The target is the gamma-butyrobetaine hydroxylase-like N-terminal domain-containing protein from Planctopirus.

Target sequence: MPTDAPEIIRAHRETGLFELKWPGESELFVRFFDVRCGCSCAVCVDEFTGELLLDPAKIPAEIAPAGLDLVGQYAIRIRWNDGHNTGLYTWERLQQLAHADR

Starting minibinder sequence: HNEREAKIARLRADLDRFSRLPRFFQRNAPELMTRMLNYMVRVDSEEDWAALSDEELDDMEEIFEEMFEVLERAQQ

Co-folded model of the target and the binder:
Amino acid sequence: MPTDAPEIIRAHRETGLFELKWPGESELFVRFFDVRCGCSCAVCVDEFTGELLLDPAKIPAEIAPAGLDLVGQYAIRIRWNDGHNTGLYTWERLQQLAHADR
Amino acid sequence: HNEREAKIARLRADLDRFSRLPRFFQRNAPELMTRMLNYMVRVDSEEDWAALSDEELDDMEEIFEEMFEVLERAQQ
Repeated sequence: MPTDAPEIIRAHRETGLFELKWPGESELFVRFFDVRCGCSCAVCVDEFTGELLLDPAKIPAEIAPAGLDLVGQYAIRIRWNDGHNTGLYTWERLQQLAHADR
Repeated sequence: HNEREAKIARLRADLDRFSRLPRFFQRNAPELMTRMLNYMVRVDSEEDWAALSDEELDDMEEIFEEMFEVLERAQQ
């Protein structure tokens, strides 16, 4: 089944973490850095091969969301303070990223 | 403690409340939710809140008033 929006979404700028909680699960905390590095847009990932084009070493240590836009009921677009604004994240993708740090 | 500080305290509480309802607002009032989220990513510390203009605080107040109205209607 497709993953729905979480029960909680919060950006904690002082610690650099998103707080996310889906029904029936513990709260998850995932670094802004890890979400930014997990962008799957065509600038960050080759759309034909899946090869990572994004260089994590070039992502600022102070990376943080600068804006969020809801996309239908299945995703958000995150505009980052490094100027990257083409990143669309399904709720499923965000959940996968939050679990990956386990 | 002044009137601006009291308003910020109320808005921080409202922001926390509405950050816990993204599923509901994505379905019922996505534009309001988007406006709220764009403040949510800007504020965390006392310095962040203090940096908002009075006009931005009034805008947040309006957003949350509208969100409360949407929530009240849905709970009928």

All structures and outcomes here were computed rather than measured, with each mutant judged by its predicted interface.

## Mutant 1: position 34

Changing threonine 34 to isoleucine, in the binder's second helix, was predicted to be harmless but no help, and the starting design remained the baseline. Thr34 had only grazed the target's Leu68, Asp69 and Leu70, whereas isoleucine rested against them. Meanwhile the binder's Gln26 lost its packing with the target's Leu70 and Gln73, which may have offset the gain.

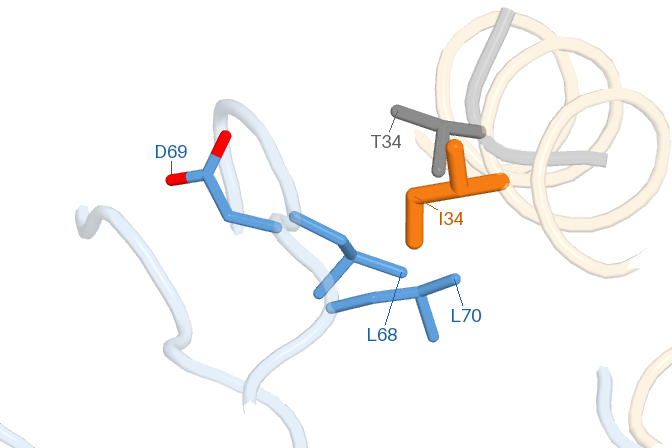
Threonine 34 to isoleucine, with the old side chain in gray, the new one in orange and the target's Leu68, Asp69 and Leu70 in blue. These views use one predicted model apiece and draw its polar contacts as dashes; the discussion ignores those that don't recur across predictions.

## Mutant 2: position 44

Mutating aspartate 44 to valine, in a binder loop, was predicted to diminish binding sharply. Asp44 had lain against the target's His12, Arg13 and Glu14, hydrogen bonding to the backbone of Arg13 and Glu14. With valine, the binder could not be placed reliably. Those bonds apparently mattered more than any repulsion between Asp44 and Glu14.

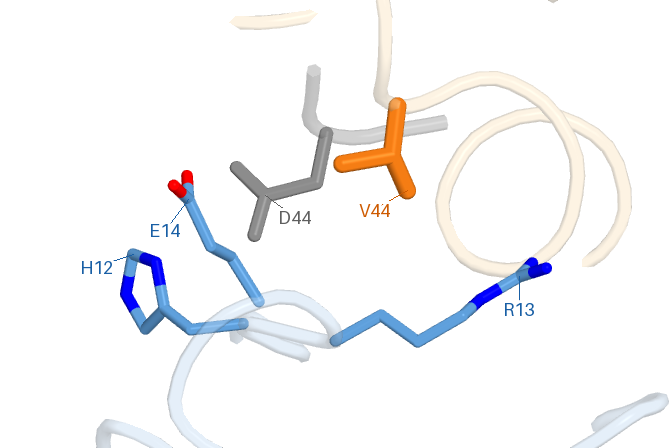
Aspartate 44 to valine, beside the target's His12, Arg13 and Glu14.

## Mutant 3: position 26

With glutamine 26 changed to asparagine in the binder's first helix, the modelled interface improved, and this mutant became the baseline. Gln26 had touched the target's Leu70, Gln73 and Trp91, hydrogen bonding to Trp91 and the Gly72 backbone. Asn26 gave up those bonds, kept the Leu70 contact and hydrogen bonded with Gln73, including its backbone. The shorter amide may have fitted this target loop more comfortably.

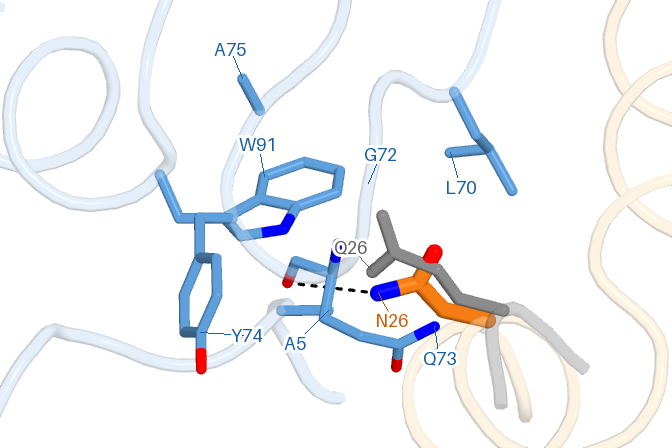
Glutamine 26 to asparagine, with the target's Leu70, Gly72, Gln73 and Trp91.

## Mutant 4: position 41

The mutation of valine 41 to tyrosine, in the second helix, scored far below the baseline. Val41 had nestled against the target's Pro65, Ala66 and Leu68. Tyrosine also reached Gly67 and bonded to the Ala66 backbone, but the hydrogen bond from this position's backbone to the target's Arg13 disappeared, as did that between binder Asn38 and target Arg79. The ring was probably too large for the site.

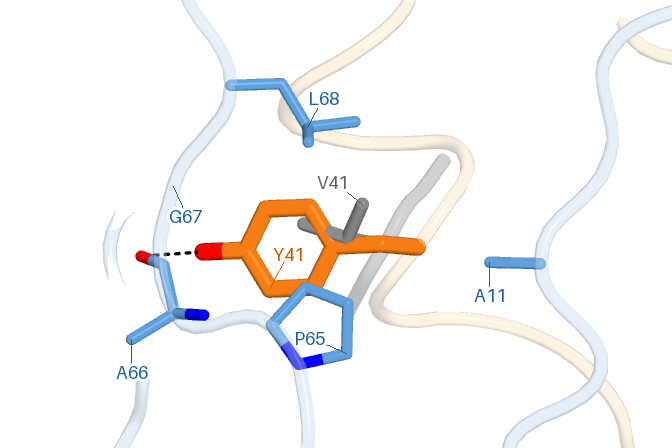
Valine 41 to tyrosine, among the target's Pro65, Ala66, Gly67 and Leu68.

## Mutant 5: position 19

Replacing serine 19 with aspartate, in the first helix, was predicted to be harmful. Both residues touched the target's Arg10 and formed a main-chain hydrogen bond with its Ile9, and aspartate added a salt bridge to Arg10. The contacts alone did not explain the decline, though shedding water from a charged group may have cost more than the bridge returned.

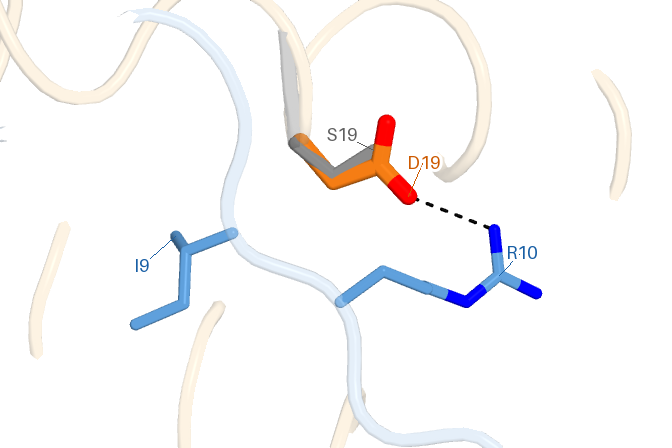
Serine 19 to aspartate, next to the target's Ile9 and Arg10.

## Mutant 6: position 23

The modelled interface deteriorated when arginine 23 was changed to lysine in the first helix. Lysine preserved the salt bridge to the target's Asp4 but lost arginine's contact with Pro23 and its hydrogen bonds to the backbone of Ala5 and Pro6. The binder's Asn26 also lost its bond to the target's Gln73 backbone. Positive charge alone seemed insufficient without arginine's broad guanidinium group.

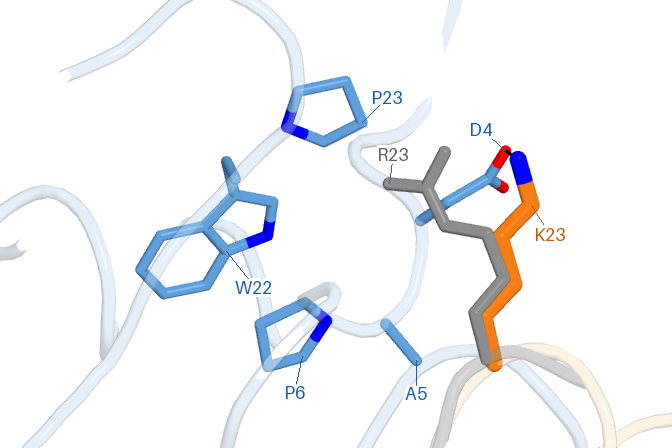
Arginine 23 to lysine, with the target's Asp4, Ala5, Pro6 and Pro23.

## Mutant 7: position 44

Trimming the binder's aspartate 44 to alanine was predicted to be very harmful. Alanine touched only the target's Arg13, and the hydrogen bonds to the Arg13 and Glu14 backbone were gone. Since a small nonpolar residue fared poorly just as valine had, the likely common cause was the missing carboxylate.

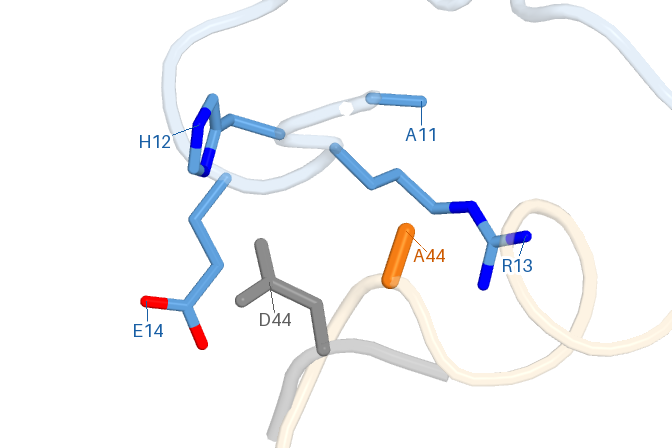
Aspartate 44 to alanine, near the target's His12, Arg13 and Glu14.

## Mutant 8: position 38

Changing asparagine 38 to leucine, in the second helix, was predicted to diminish binding greatly. Asn38 had hydrogen bonded to the target's Arg79 and the backbone of Leu68, and the mutant yielded no dependable model of the complex. Leucine is similar in size but has no amide, so it would presumably leave these polar groups without a partner.

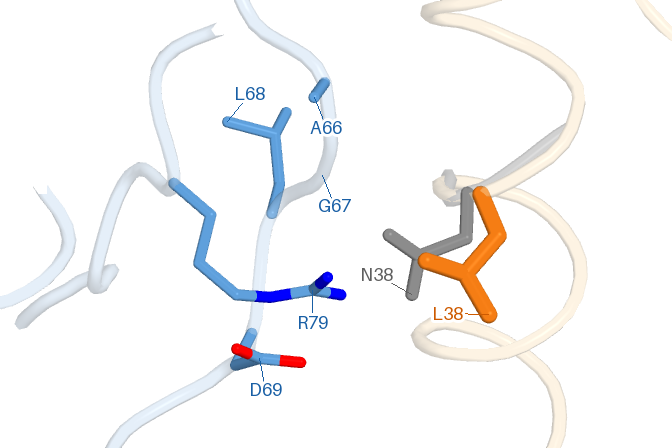
Asparagine 38 to leucine, facing the target's Leu68 and Arg79.

## Mutant 9: position 40

A mutant with methionine 40 changed to histidine, also in the second helix, scored far below the baseline. Met40 had lain across the target's Arg10 and Ala11, but with histidine the binder's position became uncertain. A flexible, nonpolar chain can mould itself to a surface in a way that a rigid, polar ring probably could not.

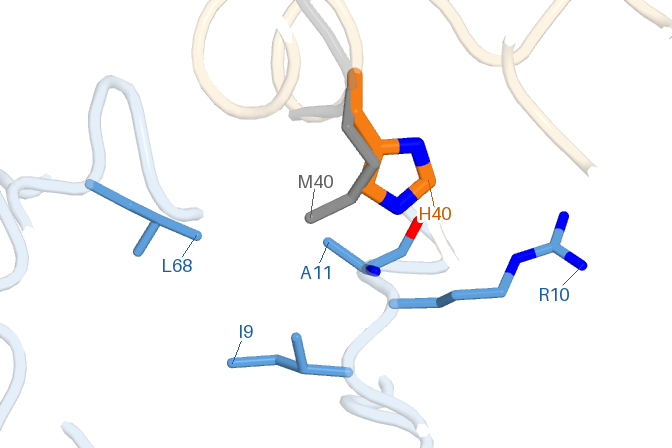
Methionine 40 to histidine, beside the target's Arg10 and Ala11.

## Mutant 10: position 30

Mutating proline 30 to threonine, early in the second helix, made the modelled interface deteriorate severely. Pro30 had merely brushed the target's Leu70, yet the mutant had no convincing bound arrangement. So slight a contact could hardly explain this. Proline often favors the start of a helix and may have helped set the binder's own shape.

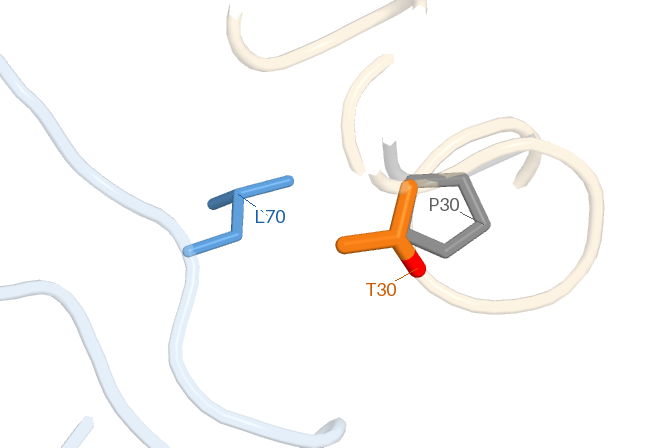
Proline 30 to threonine, near the target's Leu70.

## Mutant 11: position 19

The change of serine 19 to valine was predicted to boost binding, and it joined Asn26 in the baseline. The contacts were unchanged: a main-chain hydrogen bond with the target's Ile9 and packing against Arg10. A small nonpolar group may have covered the hydrocarbon part of Arg10 better than serine or aspartate could.

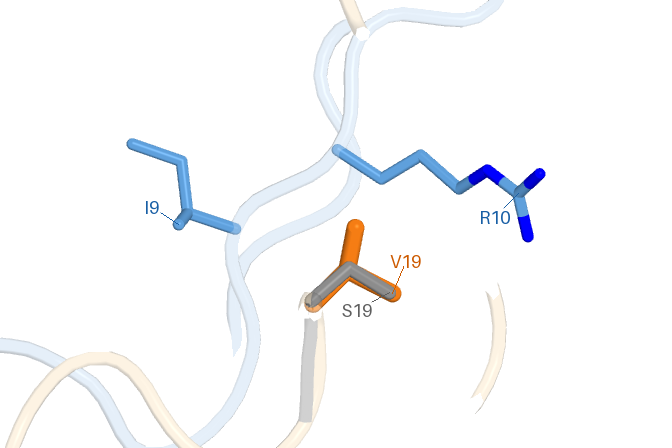
Serine 19 to valine, alongside the target's Ile9 and Arg10.

## Mutant 12: position 19

Extending the binder's valine 19 to isoleucine gave a mutant that scored below the new baseline. Isoleucine met the target's Ile9 and Arg10 just as valine had, so the contacts offered no explanation. One extra carbon may already have exceeded the space available.

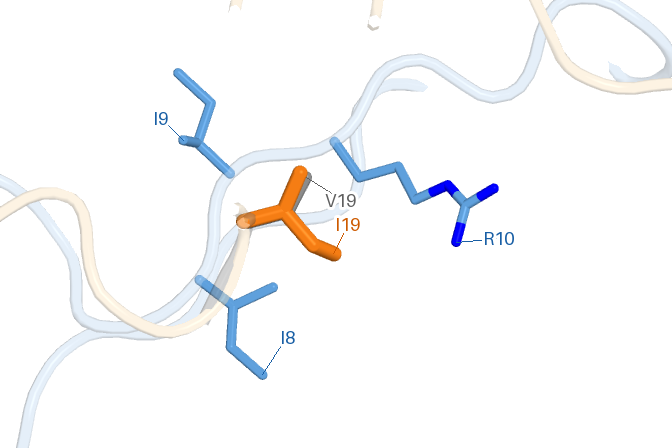
Valine 19 to isoleucine, with the target's Ile8, Ile9 and Arg10.

## Mutant 13: position 45

Changing serine 45 to valine, in the loop after the second helix, was predicted to be harmless, leaving the baseline as it was. Either residue leaned on the target's Glu14, suggesting that the hydroxyl was dispensable. Elsewhere, the binder's Asn26 and Thr34 gained contacts with the target's Leu70, to no clear benefit.

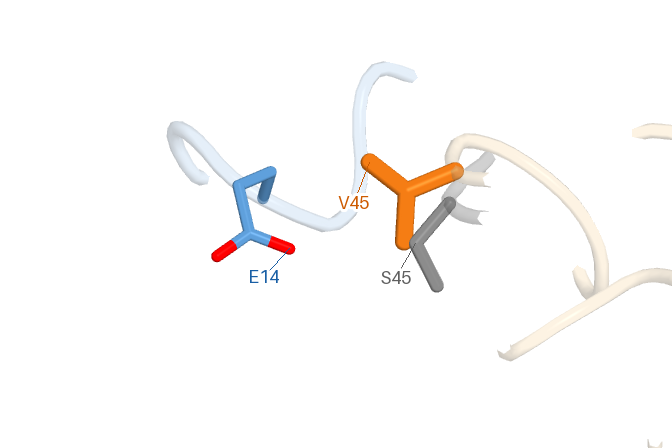
Serine 45 to valine, beside the target's Glu14.

## Mutant 14: position 19

Enlarging the binder's valine 19 to phenylalanine was predicted to be strongly harmful. The bond to the target's Ile9 and the contact with Arg10 both survived, and binder Asn26 gained contact with target Leu70, so no lost interaction accounted for the result. The decline from valine through isoleucine to phenylalanine nevertheless suggested a size limit.

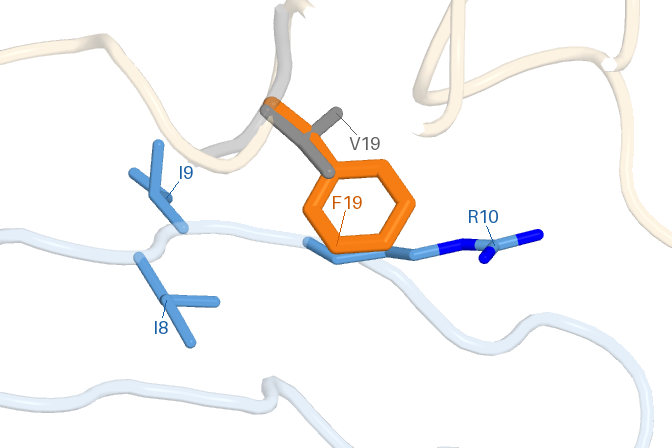
Valine 19 to phenylalanine, near the target's Ile8, Ile9 and Arg10.

## Mutant 15: position 34

With the binder's threonine 34 mutated to tyrosine, the modelled interface deteriorated markedly. Threonine had sat lightly by the target's Leu68, Asp69 and Leu70, while tyrosine engaged only Asp69. Given that isoleucine had been tolerated, the site seemed to admit a compact branched residue but not a long aromatic one.

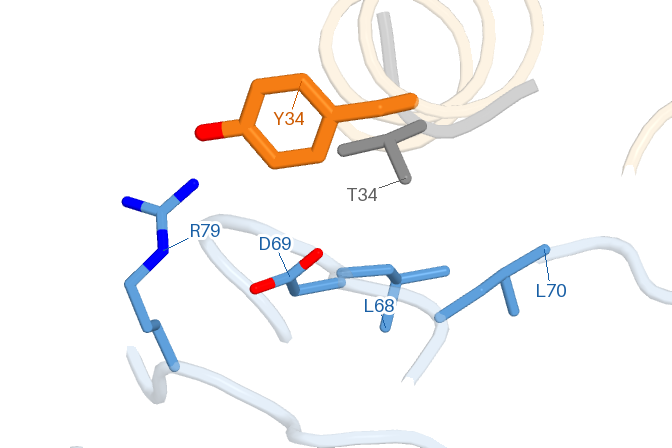
Threonine 34 to tyrosine, with the target's Leu68, Asp69 and Leu70.

## Mutant 16: position 23

Shortening the binder's arginine 23 to valine was predicted to diminish binding substantially. In this baseline, Arg23 had spanned the target's Asp4 through Glu7 and Pro23, with a salt bridge to Asp4 and a hydrogen bond to the Ala5 backbone. Valine only touched Ala5, presumably lacking both the reach and the polarity required. The binder's Asn26 again lost its bond to the target's Gln73 backbone.

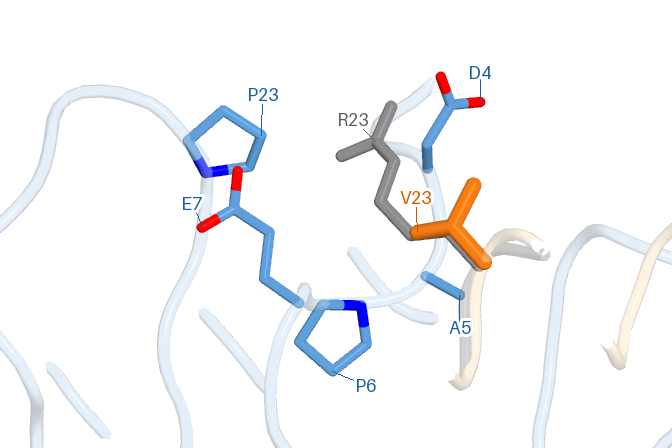
Arginine 23 to valine, with the target's Asp4, Ala5, Pro6, Glu7 and Pro23.

## Mutant 17: position 15

The mutation of leucine 15 to valine, in the first helix, scored far below the baseline. Leu15 had made only glancing contact with the target's Arg10, yet no trustworthy complex emerged for the mutant. The cause may have lain within the binder, since valine fills less space and suits helices less well than leucine.

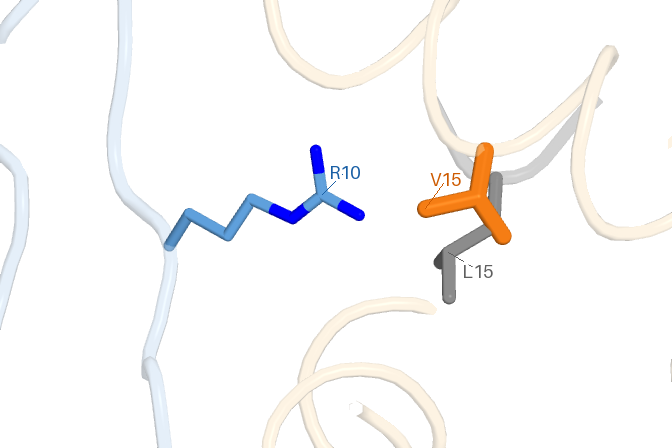
Leucine 15 to valine, near the target's Arg10.

## Mutant 18: position 23

Exchanging the binder's arginine 23 for histidine was predicted to be very harmful. Histidine still touched the target's Asp4, Ala5 and Pro6 and bonded to the Ala5 backbone, but lost Glu7, Pro23 and the salt bridge to Asp4. Binder Arg27 lost its own bridge to Asp4, and binder Val19 its contact with target Arg10. Like lysine and valine, histidine apparently could not match arginine's combination of reach, charge and hydrogen bonding.

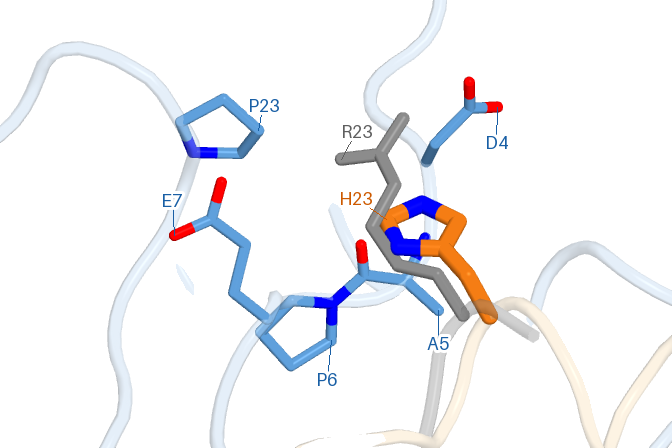
Arginine 23 to histidine, among the target's Asp4, Ala5, Pro6, Glu7 and Pro23.

## Mutant 19: position 22

Changing proline 22 to alanine, in the first helix, was predicted to be helpful, and the mutation was carried forward. Pro22 had pressed against the target's Glu7, Ile8 and Ile9. Alanine kept the Ile9 contact and formed a main-chain hydrogen bond with Glu7, while the binder's Leu21 and Arg23 gained main-chain bonds to the target's Glu7 and Pro6, respectively. Proline lacks a backbone NH and restricts the chain, so removing it probably let the backbones pair more fully.

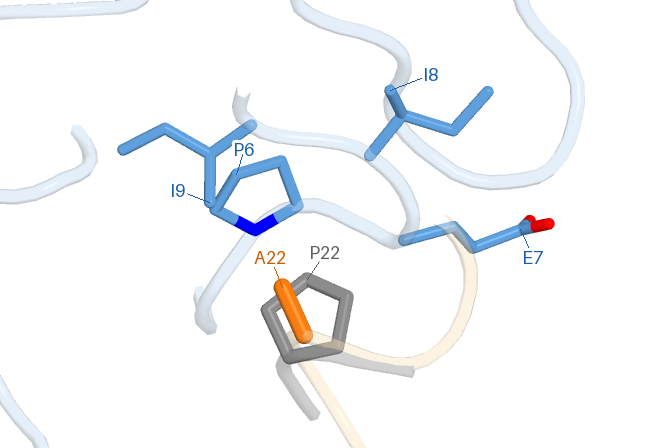
Proline 22 to alanine, along the target's Pro6, Glu7, Ile8 and Ile9.

## What the target wants from a binder

The best design combined glutamine 26 to asparagine, serine 19 to valine and proline 22 to alanine. It scored far above the starting design, and its interface was predicted with confidence.

Final sequence: HNEREAKIARLRADLDRFVRLARFFNRNAPELMTRMLNYMVRVDSEEDWAALSDEELDDMEEIFEEMFEVLERAQQ

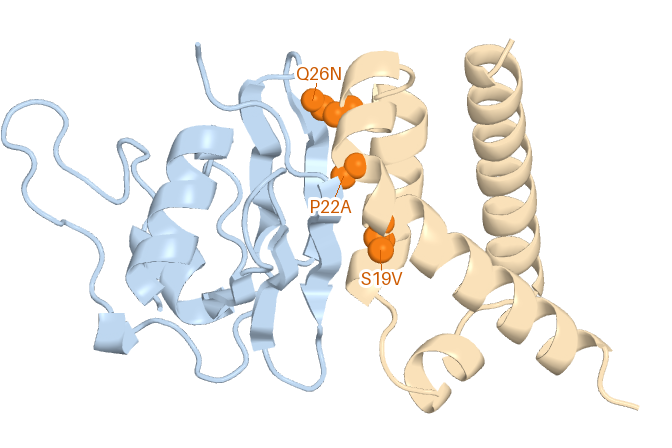
The final complex, with the target in pale blue, the binder in pale orange and the side chains that differ from the start as orange spheres.

Along the target's Asp4 to Arg10, the predictions favor backbone pairing, supported by a small nonpolar valine at binder position 19, alanine rather than proline at 22 and a long arginine at 23. Near the target's Gln73 they favor the shorter amide, asparagine, at 26.

In the binder's second helix, they favor an amide at 38 for the target's Leu68 backbone and Arg79, flexible methionine at 40 over Arg10 and Ala11, and compact valine at 41 against Pro65, Ala66 and Leu68. The following loop needs aspartate at 44 for the backbone of the target's Arg13 and Glu14. Binder Leu15 and Pro30 are best kept despite their slight contacts, whereas 34 and 45 tolerate a branched nonpolar residue.

The predictions disfavor aromatic rings at binder positions 19, 34 and 41, negative charge at 19, lysine, valine or histidine at 23, histidine at 40, and nonpolar replacements for the hydrogen-bonding side chains at 38 and 44.